# Side-chain replacements in a helical minibinder against MsrA

The target is peptide methionine sulfoxide reductase MsrA: MSDASHDDELETATLGGGCFWCVEAVLKELDGVRSVTSGYAGGHVEDPSYEAVCRGETGHAEVVQVAFAPETIAFRDLLEVFFTIHTPTTLNREGPDVGSQYRSAVYYHNDEQRRVVESVIGELEPLYDDDIVTEVEPLETFYPAEEYHQDYFDKNPSDTYCTVNVNPKLSKLREKHAELLA

The starting design is a 70-residue minibinder: MLEEFEEFMEEHIDSMTEEEMLEFFKLFAIFFIKDVEEKTDSEKEIDKAAEELDKAQKKFFKEFDERKKR

Computed backbone of the complex, before any changes:
């Protein structure tokens, strides 16, 4: 019997909460998250380019696909961080990022994920003055974004966008969920 | 600030690449929304301002596409 087999068991989640550079940067800091891939989901265009998604022509949300070890971080814990770092009550906007590609979304991989996300939303709803508008739908196809977009914050930590938008979300993560950090 | 955005775009759209335009839109939106947030606590007013910016940006995406055909 080996504890190593438990560390190799991974689950996958697909989450959209604004610009995928921001969500990637935050979720990568969590203990038990093994990879975060930025991409697109929920729309109707196959193999979309970043530019087409940014123009709002594809129906896709910017998302991240997260591989995580459930023995280290539960899907529910991952969702709690996710909902902490974005505003799930604004339709087609995340702070200053305006457009349907920035909408709050969870694309579930199985029925258990659906039940967990609905439970988390139900617990959070009383905390907001407005309704939570997160799109909760089954995942159809995830399209990885171009390699340039992967690990963007790591590659460009001094970029103006990152300084203004990513750093505050990282600060909130460290304030609210320090126990989950790697 | 929206009128200034539109005047700038009318003046410069012919000399911008798509990448430059997208970068400008992202940066402008940050300062535009923060400026609105400094003037009101109303989420409805912030959302309305954001919708007006979105409409303006989409107008210039159409204009950009049309000018590229010329």
């Amino acid at each position: 019997m080996s504890d190593a087999s438990h560390d190799d068991e991974l689950e996958t989640a697909t989450l959209g909460g604004g610009c995928f550079w921001c969500v990637e940067a935050v979720l990568k800091e969590l203990d038990g998250v093994r990879s975060v891939t930025s991409g697109y989901a929920g729309g109707h265009v196959e193999d979309p380019s970043y530019e087409a998604v940014c123009r709002g022509e594809t129906g896709h949300a910017e998302v991240v696909q997260v591989a995580f070890a459930p023995e280290t971080i539960a899907f529910r814990d991952l969702l709690e961080v996710f909902f902490t770092i974005h505003t799930p009550t604004t339709l087609n906007r995340e702070g200053p990022d305006v457009g349907s590609q920035y909408r709050s979304a969870v694309y579930y991989h199985n029925d258990e994920q659906r039940r967990v996300v609905e439970s988390v939303i139900g617990e959070l709803e009383p905390l907001y003055d407005d309704d939570i508008v997160t799109e909760v739908e089954p995942l159809e196809t995830f399209y990885p974004a171009e390699e340039y977009h992967q690990d963007y914050f790591d590659k460009n930590p001094s970029d103006t966008y990152c300084t203004v938008n990513v750093n505050p979300k990282l600060s909130k993560l460290r304030e609210k969920h320090a126990e989950l950090l790697a | 600030m929206l009128e200034e955005f539109e005047e700038f775009m009318e003046e410069h759209i012919d000399s911008m690449t798509e990448e430059e335009m997208l970068e400008f839109f992202k940066l402008f939106a940050i300062f535009f929304i923060k400026d609105v947030e400094e003037k009101t606590d109303s989420e409805k007013e912030i959302d309305k301002a954001a919708e007006e910016l979105d409409k303006a940006q989409k107008k210039f995406f159409k204009e950009f596409d049309e000018r590229k055909k010329r």

The site spans several helices and loops of MsrA. Binder helix 2 runs from target Tyr50, Glu51 and Cys54 to a largely nonpolar patch around Pro96, Tyr161 and Val164. Helix 3 passes over target Val98 and pairs acidic side chains with Arg93 and Arg55. All structures and binding outcomes here are computational predictions, and none has been measured.

Each variant is made from the best design so far and compared with it. Replaced residues always belong to the binder.

## 1. Positions 29 and 30

The first variant has glycine in place of Ala29, which grazes target Pro96, and leucine in place of Ile30, which rests against target Pro96, Tyr161, Val164 and Asn165. The pair is predicted to be beneficial and is carried forward.

Gly29 still grazes Pro96, and Leu30 keeps Pro96 and Val164. Binder Lys26 trades a hydrogen bond to target Tyr50 for one to Tyr102 and settles against Trp21 and Tyr161. This repositioning may underlie the gain.

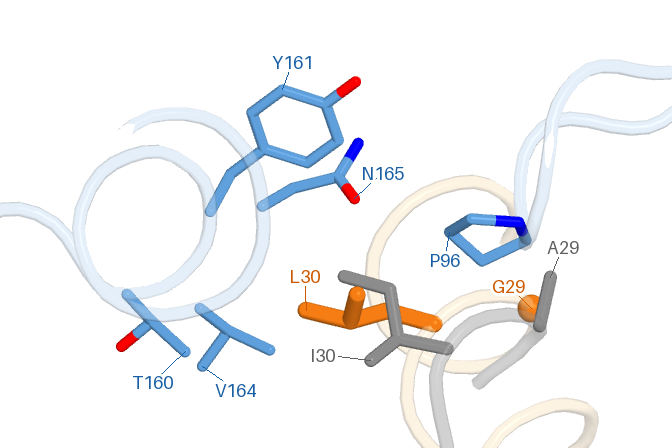
Leucine in place of Ile30 and glycine in place of Ala29, with old side chains gray, new ones orange, and target residues, including Pro96, Tyr161 and Val164, blue. Only one of the repeated predictions is pictured each time, with dashes for its possible hydrogen bonds; some don't hold up in repeat predictions, and the text doesn't count them.

## 2. Positions 33 and 34

Lysine in place of Ile33 and tyrosine in place of Lys34 alter residues that touch target Pro96 and Val164, respectively. The result is predicted to be strongly deleterious.

The binder can no longer be placed reliably. A charge beside the nonpolar proline ring may be unfavorable, but the two effects cannot be separated.

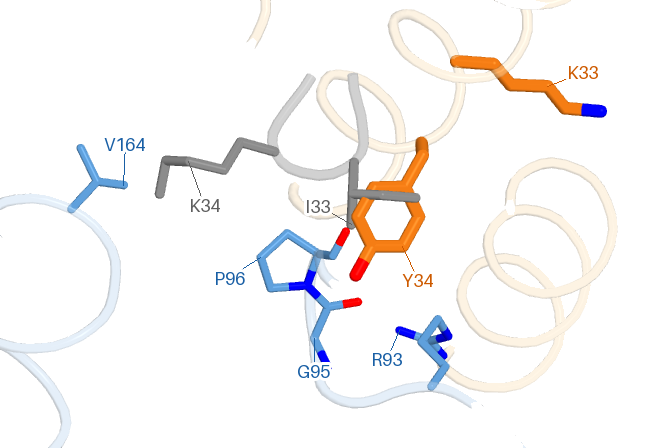
Tyrosine in place of Lys34 and lysine in place of Ile33, laid onto the earlier pose beside target Pro96 and Val164.

## 3. Positions 43 and 61

This variant carries glutamine in place of Glu43, a salt-bridge partner of target Arg93, and glutamate in place of Phe61, which lies against target Arg55. It is predicted to be deleterious.

Gln43 only skims target Thr90, Arg93 and Asp130, while Glu61 stays against Arg55 and adds a salt bridge. An exposed ion pair may be a poor substitute for aromatic packing.

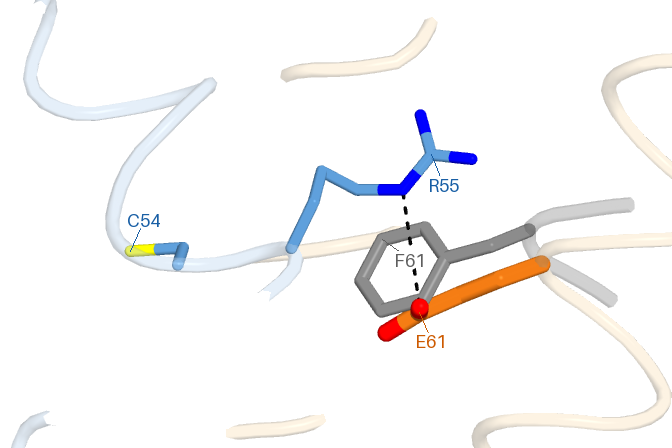
Glutamate in place of Phe61, with target Cys54 and Arg55.

## 4. Positions 47 and 61

Here lysine stands in place of Asp47, which also pairs with target Arg93, and glutamine in place of Phe61, the neighbor of target Arg55. The predicted effect is deleterious.

Lys47 finds no stable partner, although Gln61 still meets Arg55. The lost salt bridge, the lost ring or both could be responsible.

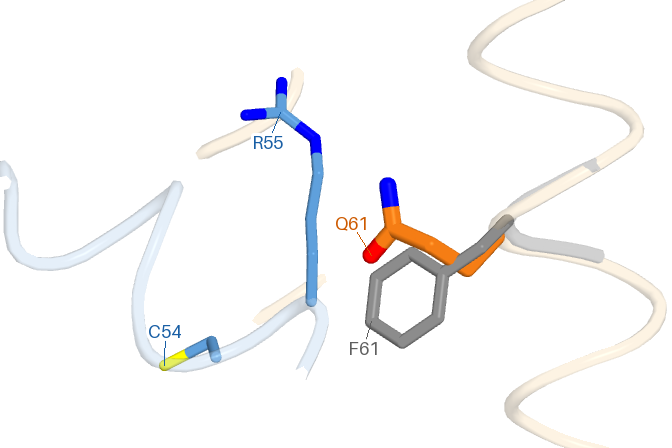
Glutamine in place of Phe61, with target Cys54 and Arg55.

## 5. Positions 22 and 29

Alanine in place of Leu22, which contacts target Glu51 and Cys54, accompanies methionine in place of Gly29, at the edge of target Pro96. Together they are predicted to be deleterious.

The binder adopts a different pose, with Ala22 on target Val98 and Met29 on Pro96 and Val164. Redistributing bulk along helix 2 probably disturbs its original fit.

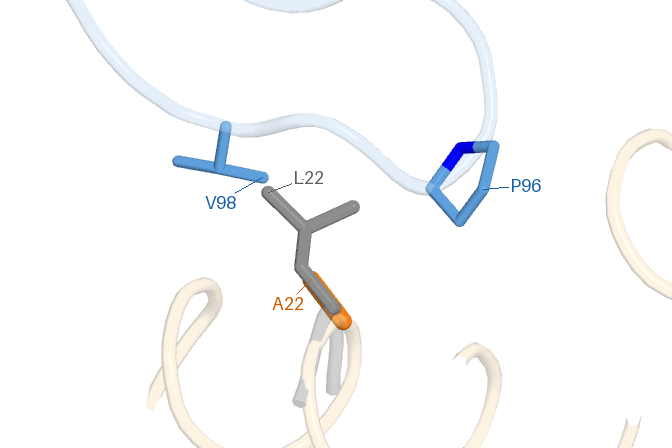
Alanine in place of Leu22, with the old binder laid onto the new pose near target Pro96 and Val98.

## 6. Positions 18 and 19

Aspartate is introduced in place of Glu18, which touches target Glu51 and pairs with Arg55, and lysine in place of Glu19, which sits near the like charge of Glu51. This variant is predicted to be beneficial and becomes the best design so far.

Asp18 preserves both interactions, and Lys19 leans on target Tyr148. Relief of repulsion and the added contact are plausible causes, though neither replacement is tested alone.

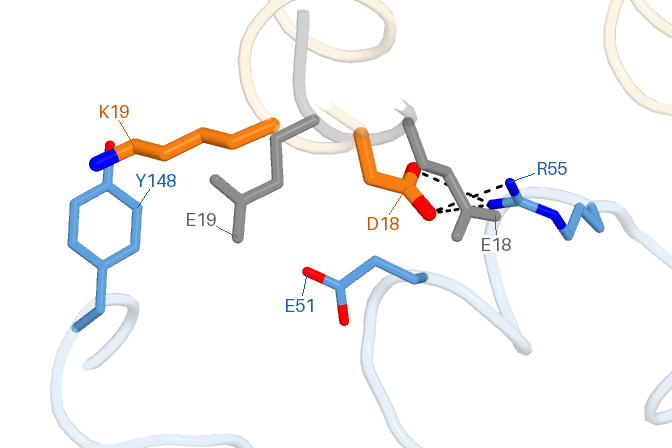
Aspartate in place of Glu18 and lysine in place of Glu19, with target Glu51, Arg55 and Tyr148.

## 7. Positions 26 and 47

The replacements are glutamate in place of Lys26 and valine in place of Asp47, the partner of target Arg93. Lys26 by now lies against target Trp21 and Tyr161, with a salt bridge to Asp97 and a hydrogen bond to Tyr102. The combination is predicted to be strongly deleterious.

Glu26 retains the aromatic contacts but neither polar bond, and Val47 has no lasting contact. Losing charge complementarity on both helices is the likely cost.

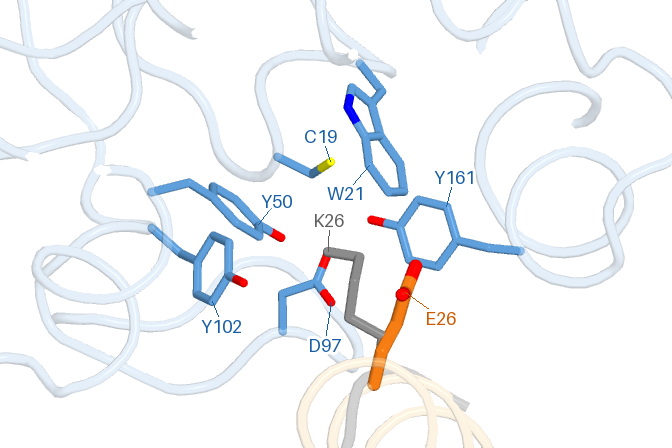
Glutamate in place of Lys26, among target Trp21, Asp97, Tyr102 and Tyr161.

## 8. Positions 22 and 30

This variant has proline in place of Leu22, now against target Tyr50, Glu51 and Cys54, and glutamine in place of Leu30, against target Pro96 and Val164. A strongly deleterious effect is predicted.

Pro22 keeps only Cys54, while Gln30 keeps Pro96 and hydrogen-bonds to target Asn165. Binder Asp18, Leu27 and Lys34 lose their packing with target Glu51, Thr160 and Val164, respectively. Proline may distort helix 2, and a polar amide may suit the nonpolar patch poorly.

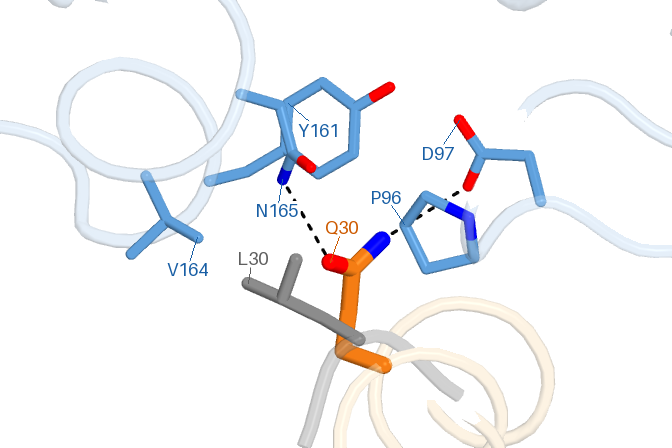
Glutamine in place of Leu30, with target Pro96, Val164 and Asn165.

## 9. Positions 22 and 30

The same contacts are at issue with histidine in place of Leu22 and methionine in place of Leu30. These replacements are predicted to be deleterious.

Met30 keeps target Pro96 and Val164 and adds Tyr161, and binder Lys58 reaches target Arg55. His22, however, touches only target Cys54, so reduced packing there may outweigh the additions.

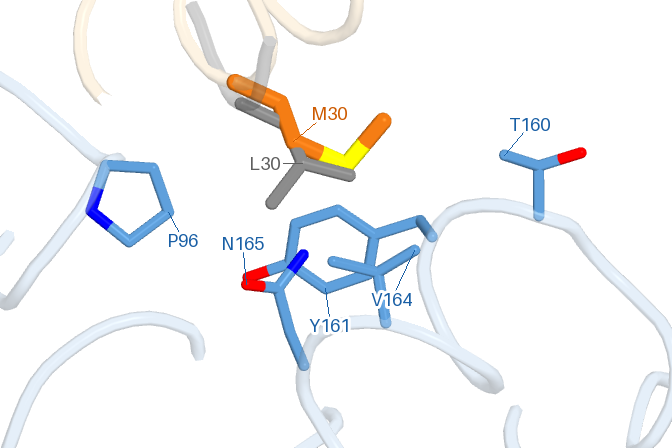
Methionine in place of Leu30, with target Pro96, Tyr161 and Val164.

## 10. Positions 34 and 43

Alanine in place of Lys34, which touches target Val164, is combined with glutamine in place of Glu43, which pairs with target Arg93. The variant is predicted to be beneficial, and both replacements are retained.

Ala34 makes no steady contact and Gln43 only glancing ones, but binder Leu30 gains target Tyr161 and binder Ala50 gains Arg93. Closer seating elsewhere may explain the result. It also suggests that glutamate at position 61 is the main liability in variant 3.

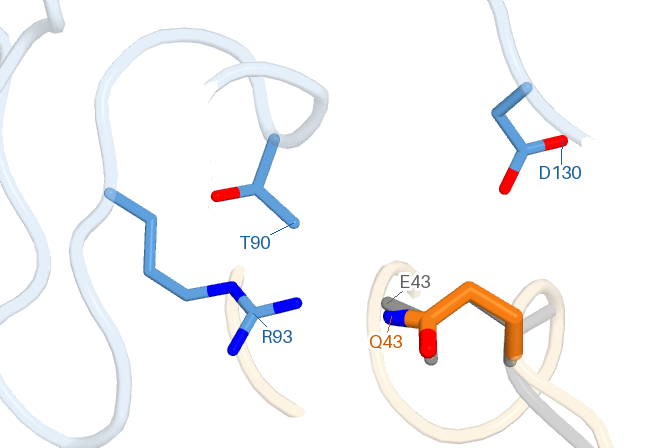
Glutamine in place of Glu43, with target Thr90, Arg93 and Asp130.

## 11. Positions 26 and 65

Phenylalanine in place of Lys26 changes the residue bonded to target Asp97 and Tyr102, and valine in place of Asp65 changes a salt-bridge partner of target Arg55. The pair is predicted to be strongly deleterious.

No dependable pose emerges. Neither new side chain can form the former polar bonds, which may be the reason.

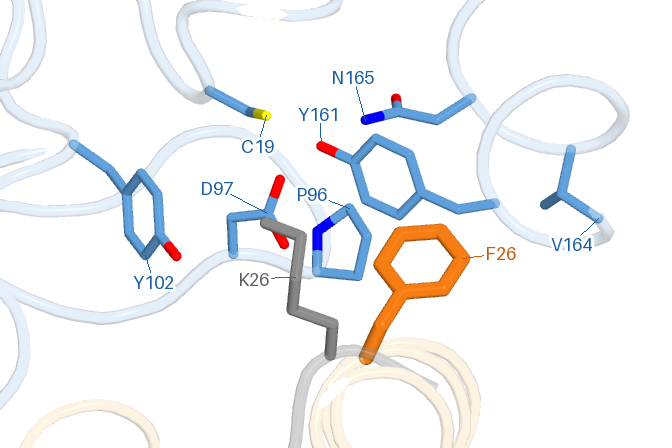
Phenylalanine in place of Lys26, with target Asp97, Tyr102 and Tyr161.

## 12. Positions 26 and 33

Tyrosine is placed in place of Lys26, amid target Trp21, Asp97, Tyr102 and Tyr161, with valine in place of Ile33, beside target Pro96. The prediction is a strongly deleterious effect.

The binder's placement is again uncertain. Although never isolated, every replacement of Lys26 fares badly, suggesting that this aromatic pocket favors a flexible cation able to reach Asp97.

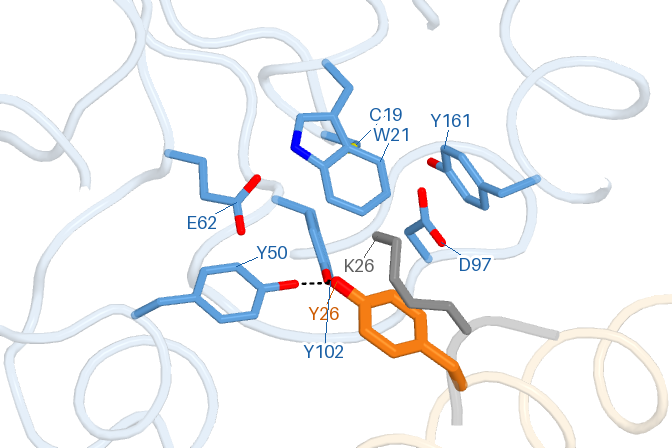
Tyrosine in place of Lys26, with target Trp21, Asp97, Tyr102 and Tyr161.

## 13. Positions 35 and 50

This variant carries lysine in place of Asp35, which has no persistent target contact, and glycine in place of Ala50, which abuts target Arg93. It is predicted to be strongly deleterious.

Lys35 remains unengaged, and Gly50 merely brushes target Arg93 and Val98. These small contact changes hardly explain so large an effect; glycine may also destabilize helix 3.

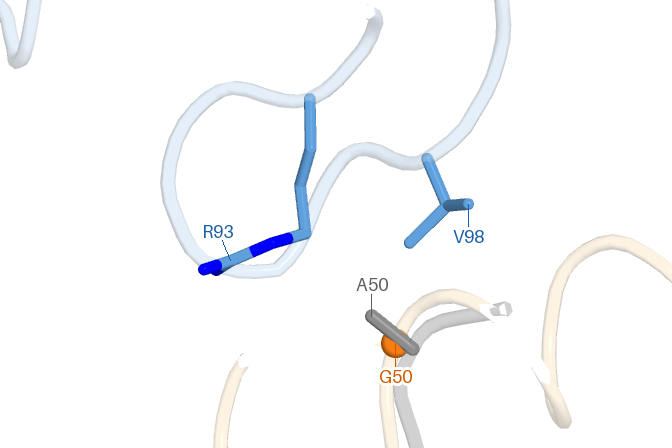
Glycine in place of Ala50, with target Arg93 and Val98.

## 14. Positions 61 and 65

Tyrosine in place of Phe61, now against target Cys54 and Arg55, comes with leucine in place of Asp65, which pairs with Arg55. The outcome is predicted to be strongly deleterious.

Both new residues touch Arg55, but the salt bridge and the ring's Cys54 contact disappear, and binder Leu53 leaves target Val98. The added hydroxyl or the missing charge may unsettle helix 3.

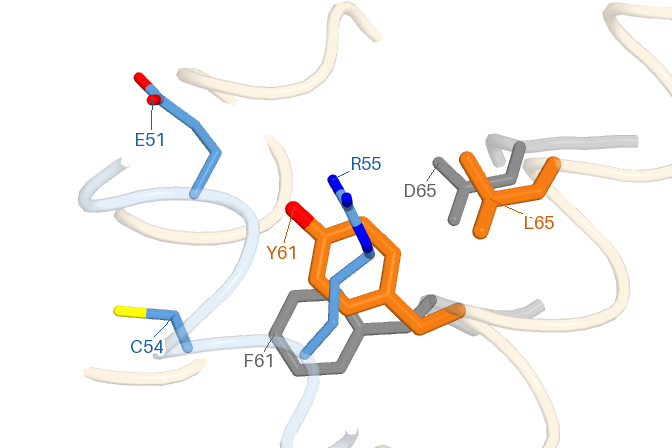
Tyrosine in place of Phe61 and leucine in place of Asp65, with target Glu51, Cys54 and Arg55.

## 15. Positions 23 and 30

Aspartate stands in place of Glu23, which just reaches target Tyr148, and serine in place of Leu30, now against target Pro96, Tyr161, Val164 and Asn165. This pairing is predicted to be deleterious.

Asp23 has no stable contact, Ser30 only hydrogen-bonds to Asn165, and binder Leu53 loses target Val98. As in variant 8, a hydrogen bond seems not to repay lost nonpolar packing.

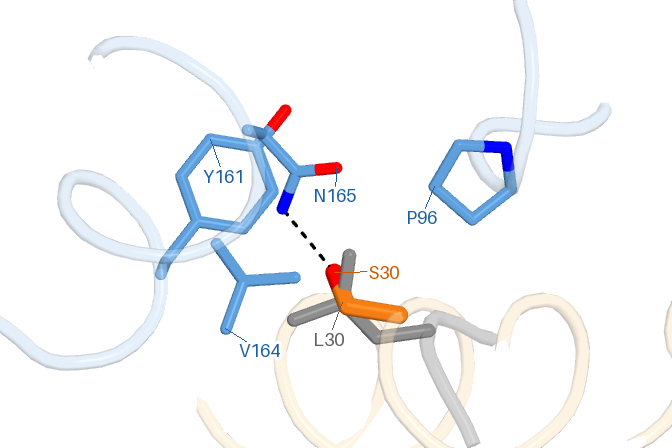
Serine in place of Leu30, with target Pro96, Tyr161, Val164 and Asn165.

## The resulting design and what MsrA favors

The best design overall is variant 10: MLEEFEEFMEEHIDSMTDKEMLEFFKLFGLFFIADVEEKTDSQKEIDKAAEELDKAQKKFFKEFDERKKR

It differs from the start by Asp18, Lys19, Gly29, Leu30, Ala34 and Gln43. It is predicted to be far better than the starting design, and its interface is modelled with confidence.

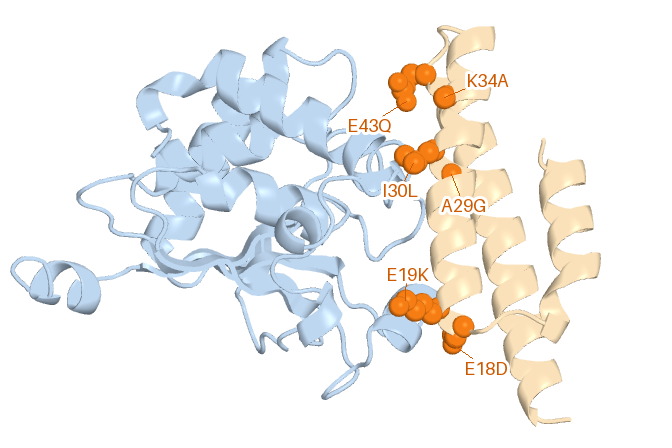
The final complex, with the target pale blue, the binder pale orange and side chains that differ from the start as orange spheres.

Because replacements come in pairs, preferences at single positions are inferences. On binder helix 2, the predictions most clearly favor lysine at 26, lying against target Trp21 and Tyr161 and bonding to Asp97 and Tyr102. They favor aliphatic residues on either side: Leu22 against target Tyr50, Glu51 and Cys54, and Leu30 and Ile33 over the target's Pro96 patch. An acid at 18 suits target Arg55, while lysine appears preferable to glutamate at 19.

On helix 3, the predictions favor acids at 47 and 65 for target Arg93 and Arg55, with alanine at 50 and phenylalanine at 61 packing against the same arginines. The contacts of binder Lys34 and Glu43 appear dispensable. The models argue against acidic or aromatic residues at 26, polar residues at 30, proline at 22 and glycine at 50, and against giving up established nonpolar packing for a new hydrogen bond or salt bridge.